The surface this antibody Fv covered on a bacterial antibiotic biosynthesis monooxygenase consisted of a helix, the loop after it and the edge of a second helix. It offered small alanine patches and exposed backbone among charged side chains. Every structure and every effect on binding described here was computed rather than measured.

Target sequence: MLAVIFEVTPSDAGKAAYLQLAAQLKAQLAEYQGCLSIERFQSLADERKLLSLSFWQDAGSVQAWRNDMAHRFAQSEGKNQLFESYRIRVAEVCRDYTHQQREQAPLDSRSMLD

Starting antibody: VH: QVQLQESGPGLVKPSETLSLTCTVSGFSSSLYLDHWVRQAPGKGLEWLGVIYDDEFRAYNTPFTSRLTISVDTSKNQFSLKLSSVTAADTAVYYCARTEANARDHWGQGTLVTVSS VL: EIVLTQSPDFQSVTPKEKVTITCRASQSVSNRLHWYQQKPDQSPKLLIKHATTLESGIPSRFSGSGSGTDFTLTINSLEAEDAATYYCQQRFNLPKTFGQGTKLEIK

The two are predicted to dock like this:
Amino acid sequence: MLAVIFEVTPSDAGKAAYLQLAAQLKAQLAEYQGCLSIERFQSLADERKLLSLSFWQDAGSVQAWRNDMAHRFAQSEGKNQLFESYRIRVAEVCRDYTHQQREQAPLDSRSMLD
Amino acid sequence: QVQLQESGPGLVKPSETLSLTCTVSGFSSSLYLDHWVRQAPGKGLEWLGVIYDDEFRAYNTPFTSRLTISVDTSKNQFSLKLSSVTAADTAVYYCARTEANARDHWGQGTLVTVSS
Amino acid sequence: EIVLTQSPDFQSVTPKEKVTITCRASQSVSNRLHWYQQKPDQSPKLLIKHATTLESGIPSRFSGSGSGTDFTLTINSLEAEDAATYYCQQRFNLPKTFGQGTKLEIK
Repeated sequence: MLAVIFEVTPSDAGKAAYLQLAAQLKAQLAEYQGCLSIERFQSLADERKLLSLSFWQDAGSVQAWRNDMAHRFAQSEGKNQLFESYRIRVAEVCRDYTHQQREQAPLDSRSMLD
Repeated sequence: QVQLQESGPGLVKPSETLSLTCTVSGFSSSLYLDHWVRQAPGKGLEWLGVIYDDEFRAYNTPFTSRLTISVDTSKNQFSLKLSSVTAADTAVYYCARTEANARDHWGQGTLVTVSS
Repeated sequence: EIVLTQSPDFQSVTPKEKVTITCRASQSVSNRLHWYQQKPDQSPKLLIKHATTLESGIPSRFSGSGSGTDFTLTINSLEAEDAATYYCQQRFNLPKTFGQGTKLEIK
């Protein structure tokens, strides 16, 4: 399972266009093979900064979506400058556990909190 | 085991508003899209629109001025309103949910007749 | 808007025959092409997703192929219960669109 971490600060002029494009892309994500979830967050420290966090089954699924996203952004970005800044990180999920689902919790955490 | 059920009046007068509700039961993934699709008698399937949270709606082009799709999360419901109906709006109306990995769930459909 | 054109519109078939239905898109839809079966007075049922992936619970006699603009649904060794109308759907762009349908009847 891979996590895609997209940090973005839209430009003042591009914020509305970015949010519209992001909403349209989010509405397509259930159609993509291997997309497990996506959620968008706003930074408490900088209200202009947004985080898009998505989880994907495998690298092939991420690559297919990134190619499609890059194509769609190129069509939009050519008319408006959308971003002041952005950063993308792709990470492998090594452990996945919750307060209730503890099977993948580290042994020291299970010994203390289970 | 998501289940969808359409409800609403089966008969609507011309020029009035067609109003339907889809009730969703069972557990769904966190990533899903809710749709309305219709099928006129003896005709093919026609996609009407989609809703994704309170921020995103998209409608098929012929319906942009007449169609409203909304959601009520407290009741696990989404709804359709189609204004200024004519006999051409007589159809079976389906609600549907697409979950992650393109998994589909469809309601049984409900026939709405627009009497002239 | 992406137009999907199915062929044929109608076919009368004998049980155990191989049946091929085609769907052509007016522009590339990548692999975002899905196949539905609809029996009389029933909701559409998803058969094939992403052009080639068999949906859970669908018999292995159904298969899909193609990408881009040209897609095929194949029913190997047709059963009497396969008498239905078949639709392709693209989910690549909004508005989502369906093909006009292909009605299969059993002789």

Numbering runs sequentially along each chain. Antibody residues are labelled heavy or light, and the rest belong to the target.

The first variant, light His50 to Leu with light Phe92 to Tyr, came out level with the start in the prediction. Light Leu50 still rested against target Gln33 but could not hydrogen-bond to the Glu31 backbone, while light Tyr92 added a hydrogen bond to His71 and packing against Arg72. Loss and gain may have cancelled, and the start remained the working design.

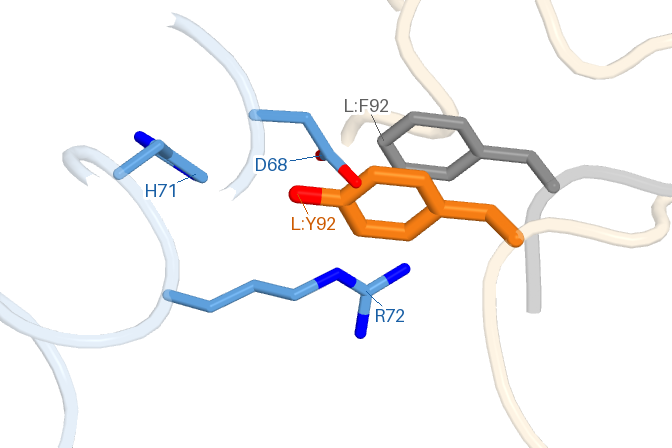
Light Phe92 to Tyr near target Asp68, His71 and Arg72, with the old side chain gray, the new one orange and target residues blue. Throughout, dashed lines are the polar contacts of just the one model drawn; the text counts only contacts that most of the models share.

Light Phe92 to Leu with light Asn93 to Gln left predicted affinity about the same and was not kept. Both CDR-L3 positions lost their hydrogen bonds to target Arg72, which suggested that these bonds contributed little.

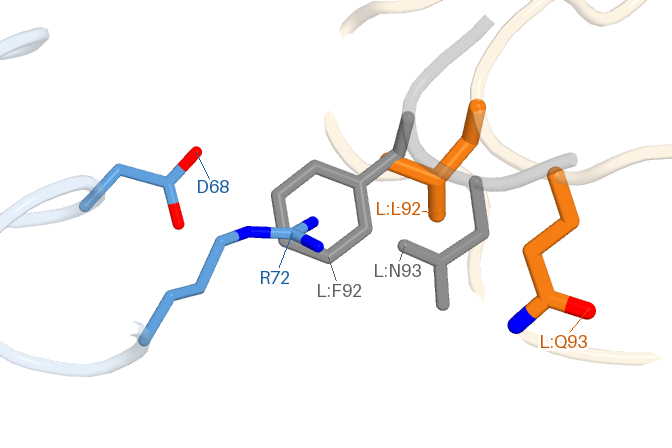
Light Phe92 to Leu and light Asn93 to Gln near target Asp68 and Arg72.

Heavy Asn101 to Leu was predicted to impair binding. The CDR-H3 asparagine had hydrogen-bonded to the backbone of target Gly34, and the variant could not be placed reliably. A branched nonpolar side chain may have been a poor match for exposed backbone.

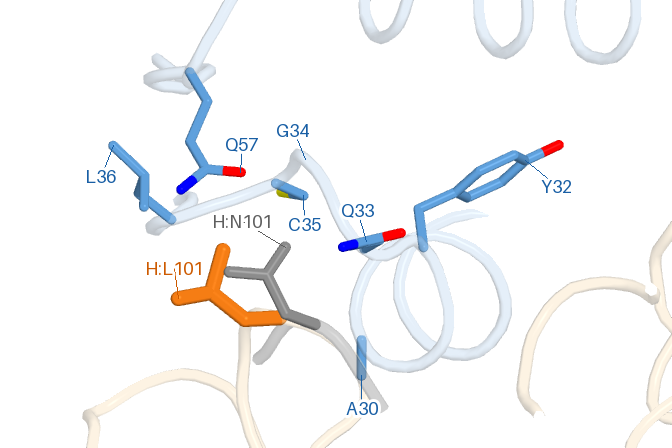
Heavy Asn101 to Leu beside target Gln33, Gly34 and Cys35.

Heavy Leu31 to Ile, heavy Phe56 to Arg and heavy Glu99 to Pro together came out far behind in the prediction. Heavy Leu31 had covered target Leu29, Ala30 and Cys35, heavy Phe56 had lain across Ala23 and Ala27, and heavy Glu99 had grazed Ala30. No dependable model of the new complex emerged, and no single mutation could be blamed.

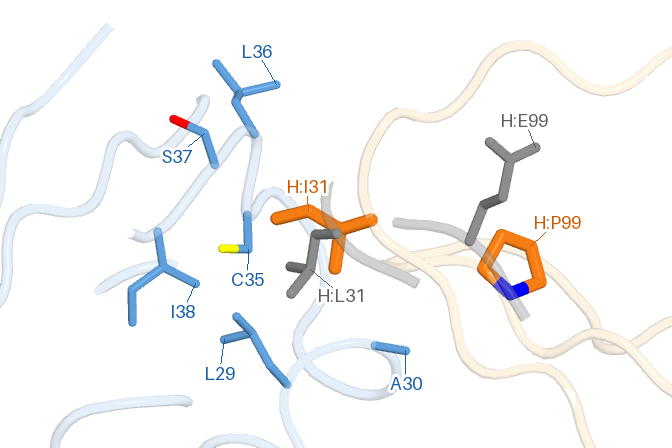
Heavy Leu31 to Ile and heavy Glu99 to Pro near target Leu29, Ala30 and Cys35.

Light Arg32 to Leu was predicted to improve binding. The CDR-L1 arginine had packed against target Tyr32. Leucine kept that contact and added Glu31, which heavy Leu33 now touched as well. A compact nonpolar side chain probably fitted here better than a long charged one, which is costly to shield from water. This variant became the working design.

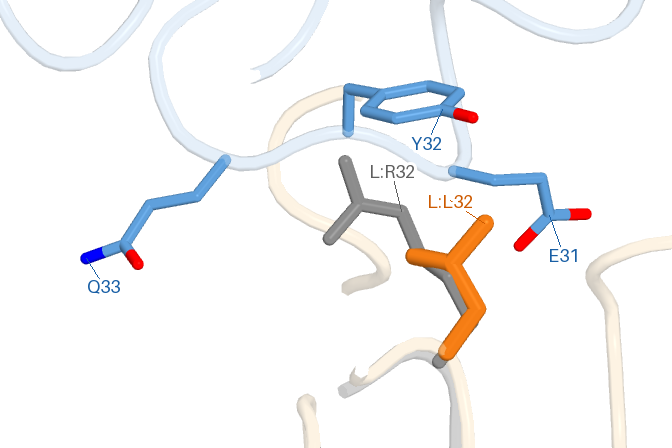
Light Arg32 to Leu beside target Glu31, Tyr32 and Gln33.

Heavy Tyr52 to Asp, heavy Ala58 to Ser and heavy Asn101 to Asp jointly outperformed the working design in silico. Where the tyrosine had packed against target Lys26, heavy Asp52 formed a salt bridge, and heavy Asp53 and Asp54 joined it. Heavy Asp101 added a backbone hydrogen bond with Ala30, while heavy Ser58 made no lasting contact. The acidic cluster around the lysine was a plausible cause, though not an isolated one. All three mutations were carried forward.

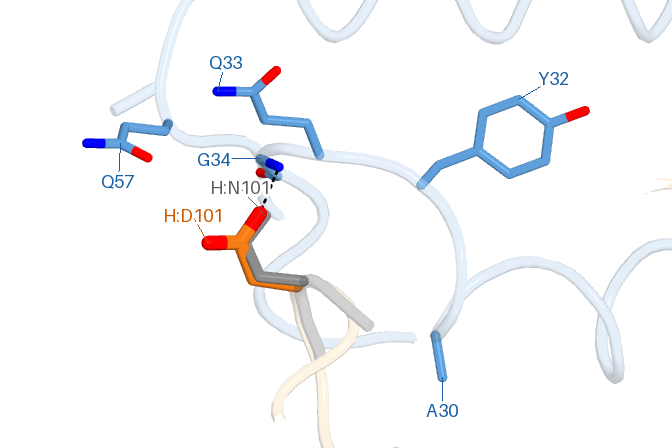
Heavy Asn101 to Asp near target Ala30, Gln33 and Gly34.

With heavy Glu99 to Ile, light Arg91 to Met and light Lys96 to Arg, predicted affinity was much lower. Both original light residues had formed salt bridges with target Glu31 and hydrogen bonds with Gln28, whereas heavy Glu99 had only brushed Ala30. Disturbing the charges around Glu31 was a likely cause, but the variant's modelled placement was too uncertain to show it.

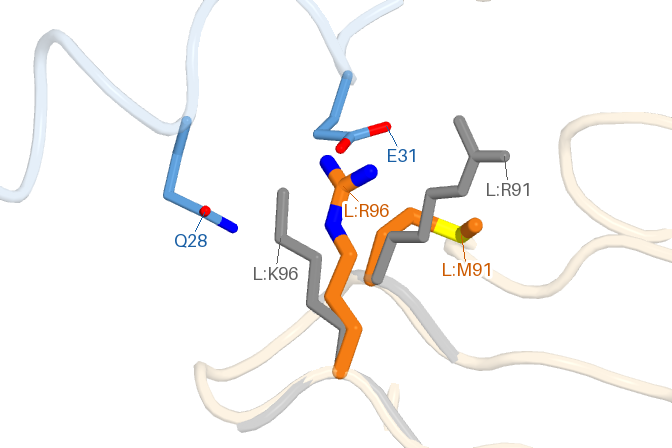
Light Arg91 to Met and light Lys96 to Arg near target Gln28 and Glu31, with the variant overlaid on the earlier design's pose.

Heavy Ser30 to Arg, heavy Phe56 to Arg and light Ser30 to Arg were together predicted to diminish binding. Heavy Arg30 gained a salt bridge with target Glu39, and light Arg30 one with Asp68. However, heavy positions 52 and 56 both lost Ala27, and heavy Asp52 lost its bridge to Lys26. New charge pairs at the rim apparently did not repay a looser fit on the helix.

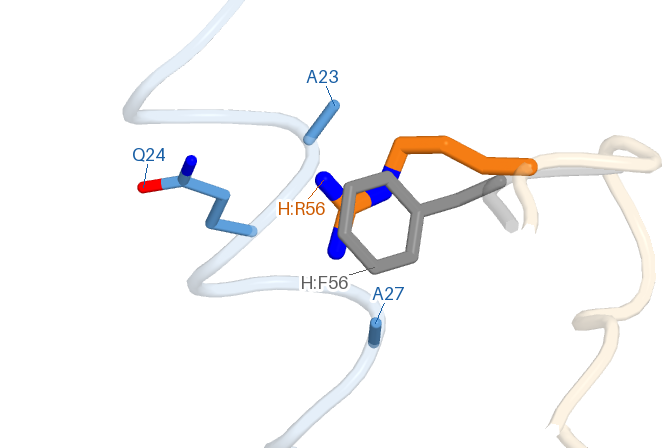
Heavy Phe56 to Arg beside target Ala23, Gln24 and Ala27.

Heavy Asp53 to Ser with light Leu32 to Ile made no clear difference in silico and was set aside. The serine replaced a salt bridge to target Lys26 with a hydrogen bond, and the isoleucine covered Glu31 and Tyr32 as leucine had.

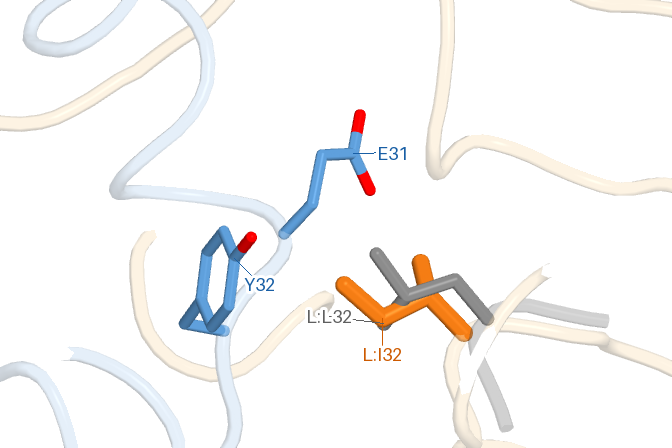
Light Leu32 to Ile against target Glu31 and Tyr32.

Heavy Asp52 to Ser with heavy Asp101 to Pro matched the working design in the prediction without replacing it. A salt bridge to target Lys26 disappeared, as did hydrogen bonds to Ala30 and Gly34, since proline has no hydrogen to donate. New packing may have compensated: heavy Pro101 against Gly34, heavy Leu31 against Ile38, and heavy Thr98 against Ala30 and Glu31.

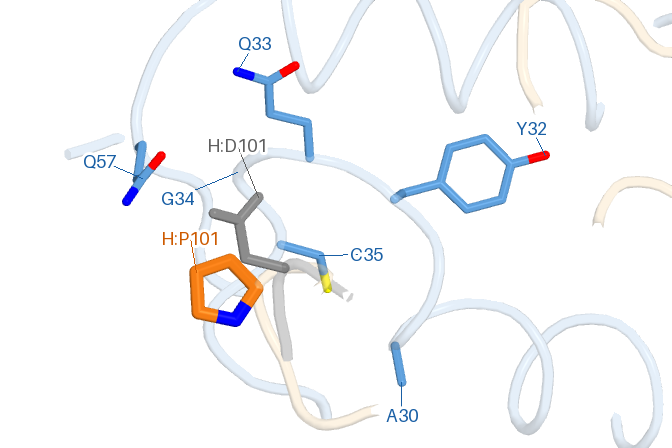
Heavy Asp101 to Pro near target Ala30, Gln33 and Gly34.

After heavy Ser58 to Gly, light Leu32 to Ile and light Asn93 to Asp, predicted affinity was essentially unchanged. Light Asp93 turned a hydrogen bond with target Arg72 into a salt bridge, light Ile32 kept Tyr32 but lost Glu31, and heavy position 58 still had no stable partner. None was retained.

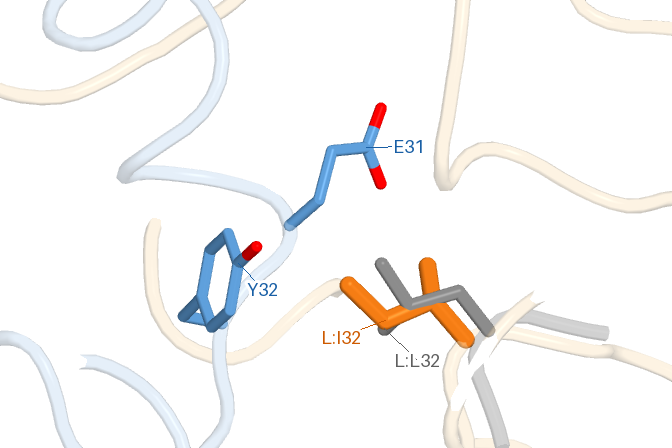
Light Leu32 to Ile beside target Glu31 and Tyr32.

The combination of heavy Leu31 to Ile, light Phe92 to Tyr and light Lys96 to Gly underperformed in silico. Heavy Ile31 no longer reached target Ala30, and light Tyr92 lost Gln28 and Asp68. Glycine removed the lysine's bonds to Gln28 and Glu31. Light His34 and His50 gained hydrogen bonds to Glu31, perhaps poor substitutes for a charged partner.

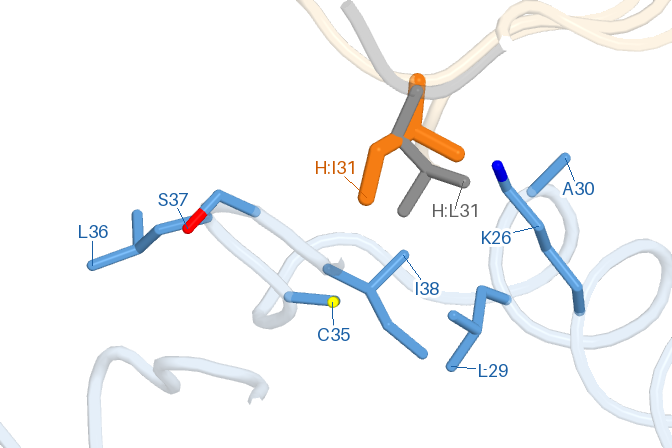
Heavy Leu31 to Ile near target Leu29, Ala30, Cys35 and Ser37.

Light Lys96 to Arg, on its own, came out far behind in the prediction. Arginine kept the salt bridge with target Glu31 but lost the hydrogen bond to Gln28. Despite some new light-chain contacts, heavy Leu33 lost Ala30 and Glu31, and heavy Asp52 lost Ala27. The bulkier guanidinium group probably shifted the antibody on the helix, so conserving charge was not enough.

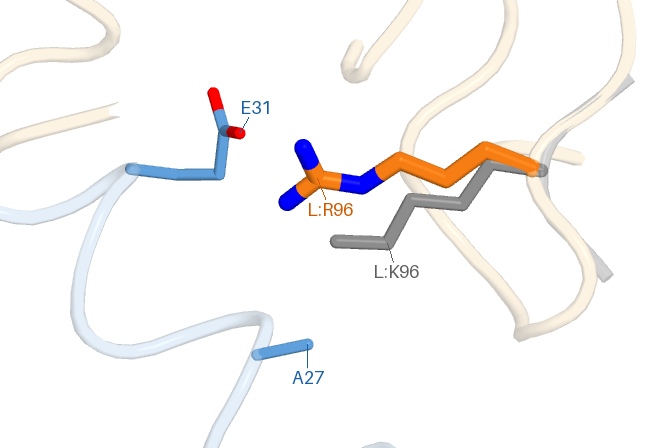
Light Lys96 to Arg near target Ala27 and Glu31, with the old binder overlaid on the new pose.

Heavy Asp101 to Asn with light Leu94 to Phe was predicted to boost binding. The leucine had scarcely reached target Gln28, whereas the larger ring lay against both Gln24 and Gln28. The restored asparagine kept the hydrogen bonds to Ala30 and Gly34 but stopped packing against Gln33. Broader coverage of the helix was a plausible explanation, although neither mutation was tested alone. Both entered the working design.

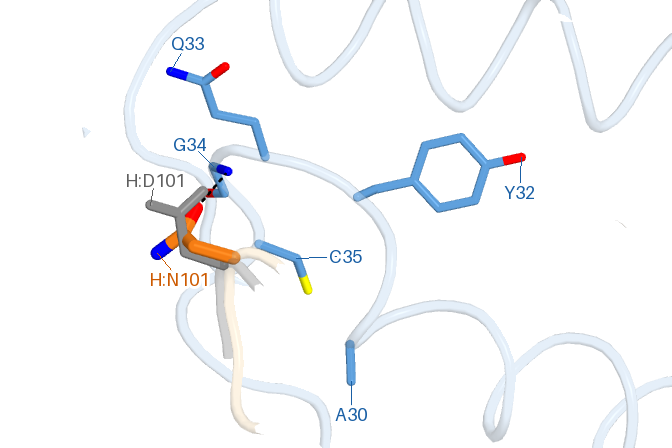
Heavy Asp101 to Asn beside target Ala30, Gln33 and Gly34.

Heavy Ala100 to Phe with heavy Asn101 to Val lowered predicted affinity. The phenylalanine, like the alanine, only skimmed target Ala30 and Cys35. Valine touched Gln33 but gave up the hydrogen bonds to Ala30 and Gly34, and light Asn93 lost its bond to Arg72. The added nonpolar bulk seemed to buy too little packing in return.

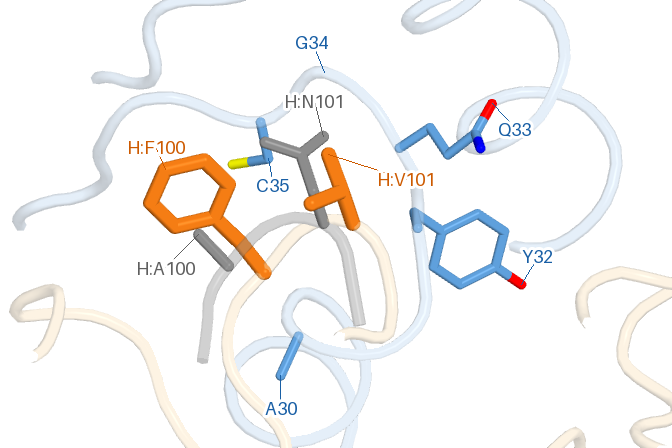
Heavy Ala100 to Phe and heavy Asn101 to Val near target Ala30, Gln33, Gly34 and Cys35.

Heavy Ser30 to Pro with light Asn93 to Asp was neutral in the prediction and was not adopted. Heavy position 30 had no persistent contact in either form. Light Asp93 lost the hydrogen bond to target Arg72 and this time formed no salt bridge, again suggesting a dispensable contact.

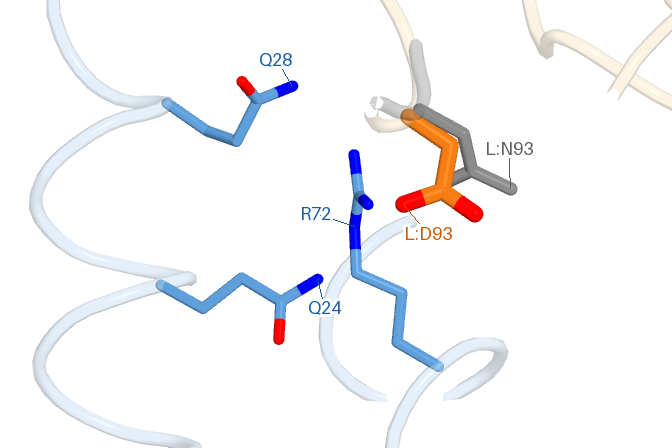
Light Asn93 to Asp near target Gln24, Gln28 and Arg72.

Heavy Asp54 to Glu, heavy Phe56 to Gln and heavy Ala102 to Tyr together underperformed in silico. Heavy Glu54 switched its salt bridge from target Lys26 to Arg40. Heavy Gln56 kept Ala23 but lost Gln24 and Ala27, and heavy Tyr102 kept its backbone bond to Ala30 but no longer packed against Glu31. Each thinned the contact with the helix, so any could have contributed.

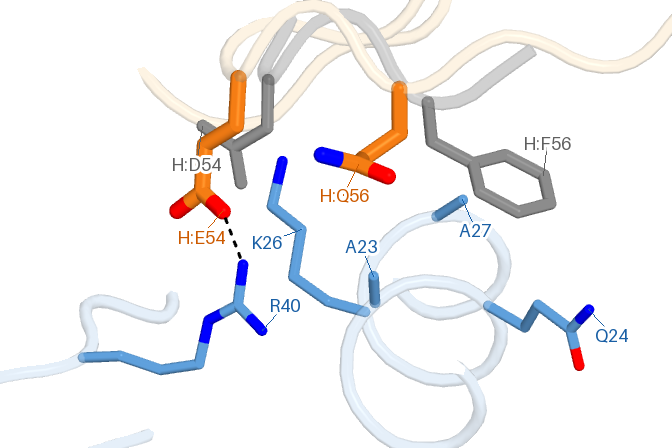
Heavy Asp54 to Glu and heavy Phe56 to Gln near target Ala23, Gln24, Lys26, Ala27 and Arg40.

Heavy Asp54 to Ala with heavy Asn101 to His left predicted binding much as it was, and the working design stood. Alanine gave up a salt bridge to target Lys26, while histidine preserved the hydrogen bonds to Ala30 and Gly34 and added packing against Gln33 and Gly34.

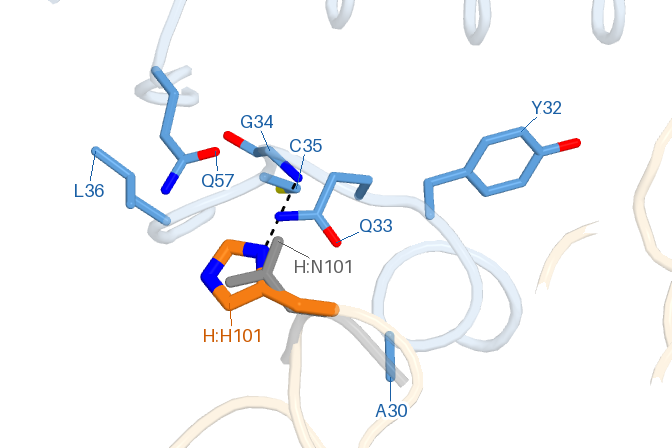
Heavy Asn101 to His beside target Ala30, Gln33 and Gly34.

The best design overall therefore carried heavy Tyr52 to Asp, heavy Ala58 to Ser, light Arg32 to Leu and light Leu94 to Phe. It came out far ahead of the start in the prediction, and its interface was modelled with moderate confidence.

Final antibody: VH: QVQLQESGPGLVKPSETLSLTCTVSGFSSSLYLDHWVRQAPGKGLEWLGVIDDDEFRSYNTPFTSRLTISVDTSKNQFSLKLSSVTAADTAVYYCARTEANARDHWGQGTLVTVSS VL: EIVLTQSPDFQSVTPKEKVTITCRASQSVSNLLHWYQQKPDQSPKLLIKHATTLESGIPSRFSGSGSGTDFTLTINSLEAEDAATYYCQQRFNFPKTFGQGTKLEIK

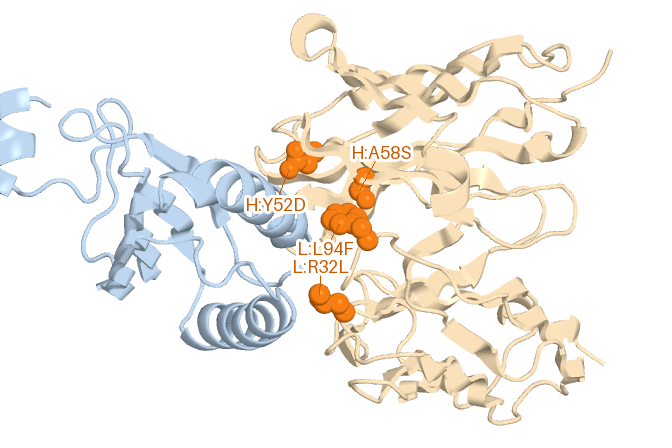
The final complex, with the target pale blue, the antibody pale orange and side chains that differ from the start as orange spheres.

The predictions favored a close fit along the target helix from Ala23 to Glu31. Light Arg91 and Lys96 paired with Glu31, and an acidic patch at heavy positions 52 to 54 surrounded Lys26, though variants missing one of those aspartates held level. Nonpolar side chains supplied the packing: leucine at heavy 31 and 33, leucine or isoleucine at light 32, and phenylalanine at heavy 56 and light 94. Heavy 101 suited asparagine, aspartate or histidine, which hydrogen-bonded to the target backbone, and proline was tolerated alongside new packing.

The predictions weighed most clearly against arginine at light 96 and leucine at heavy 101. Combinations that removed light Lys96, replaced heavy Leu31 or Phe56, or put valine at heavy 101 also fell behind. Variants with extra salt bridges to target Glu39, Asp68 or Arg72 showed no predicted gain.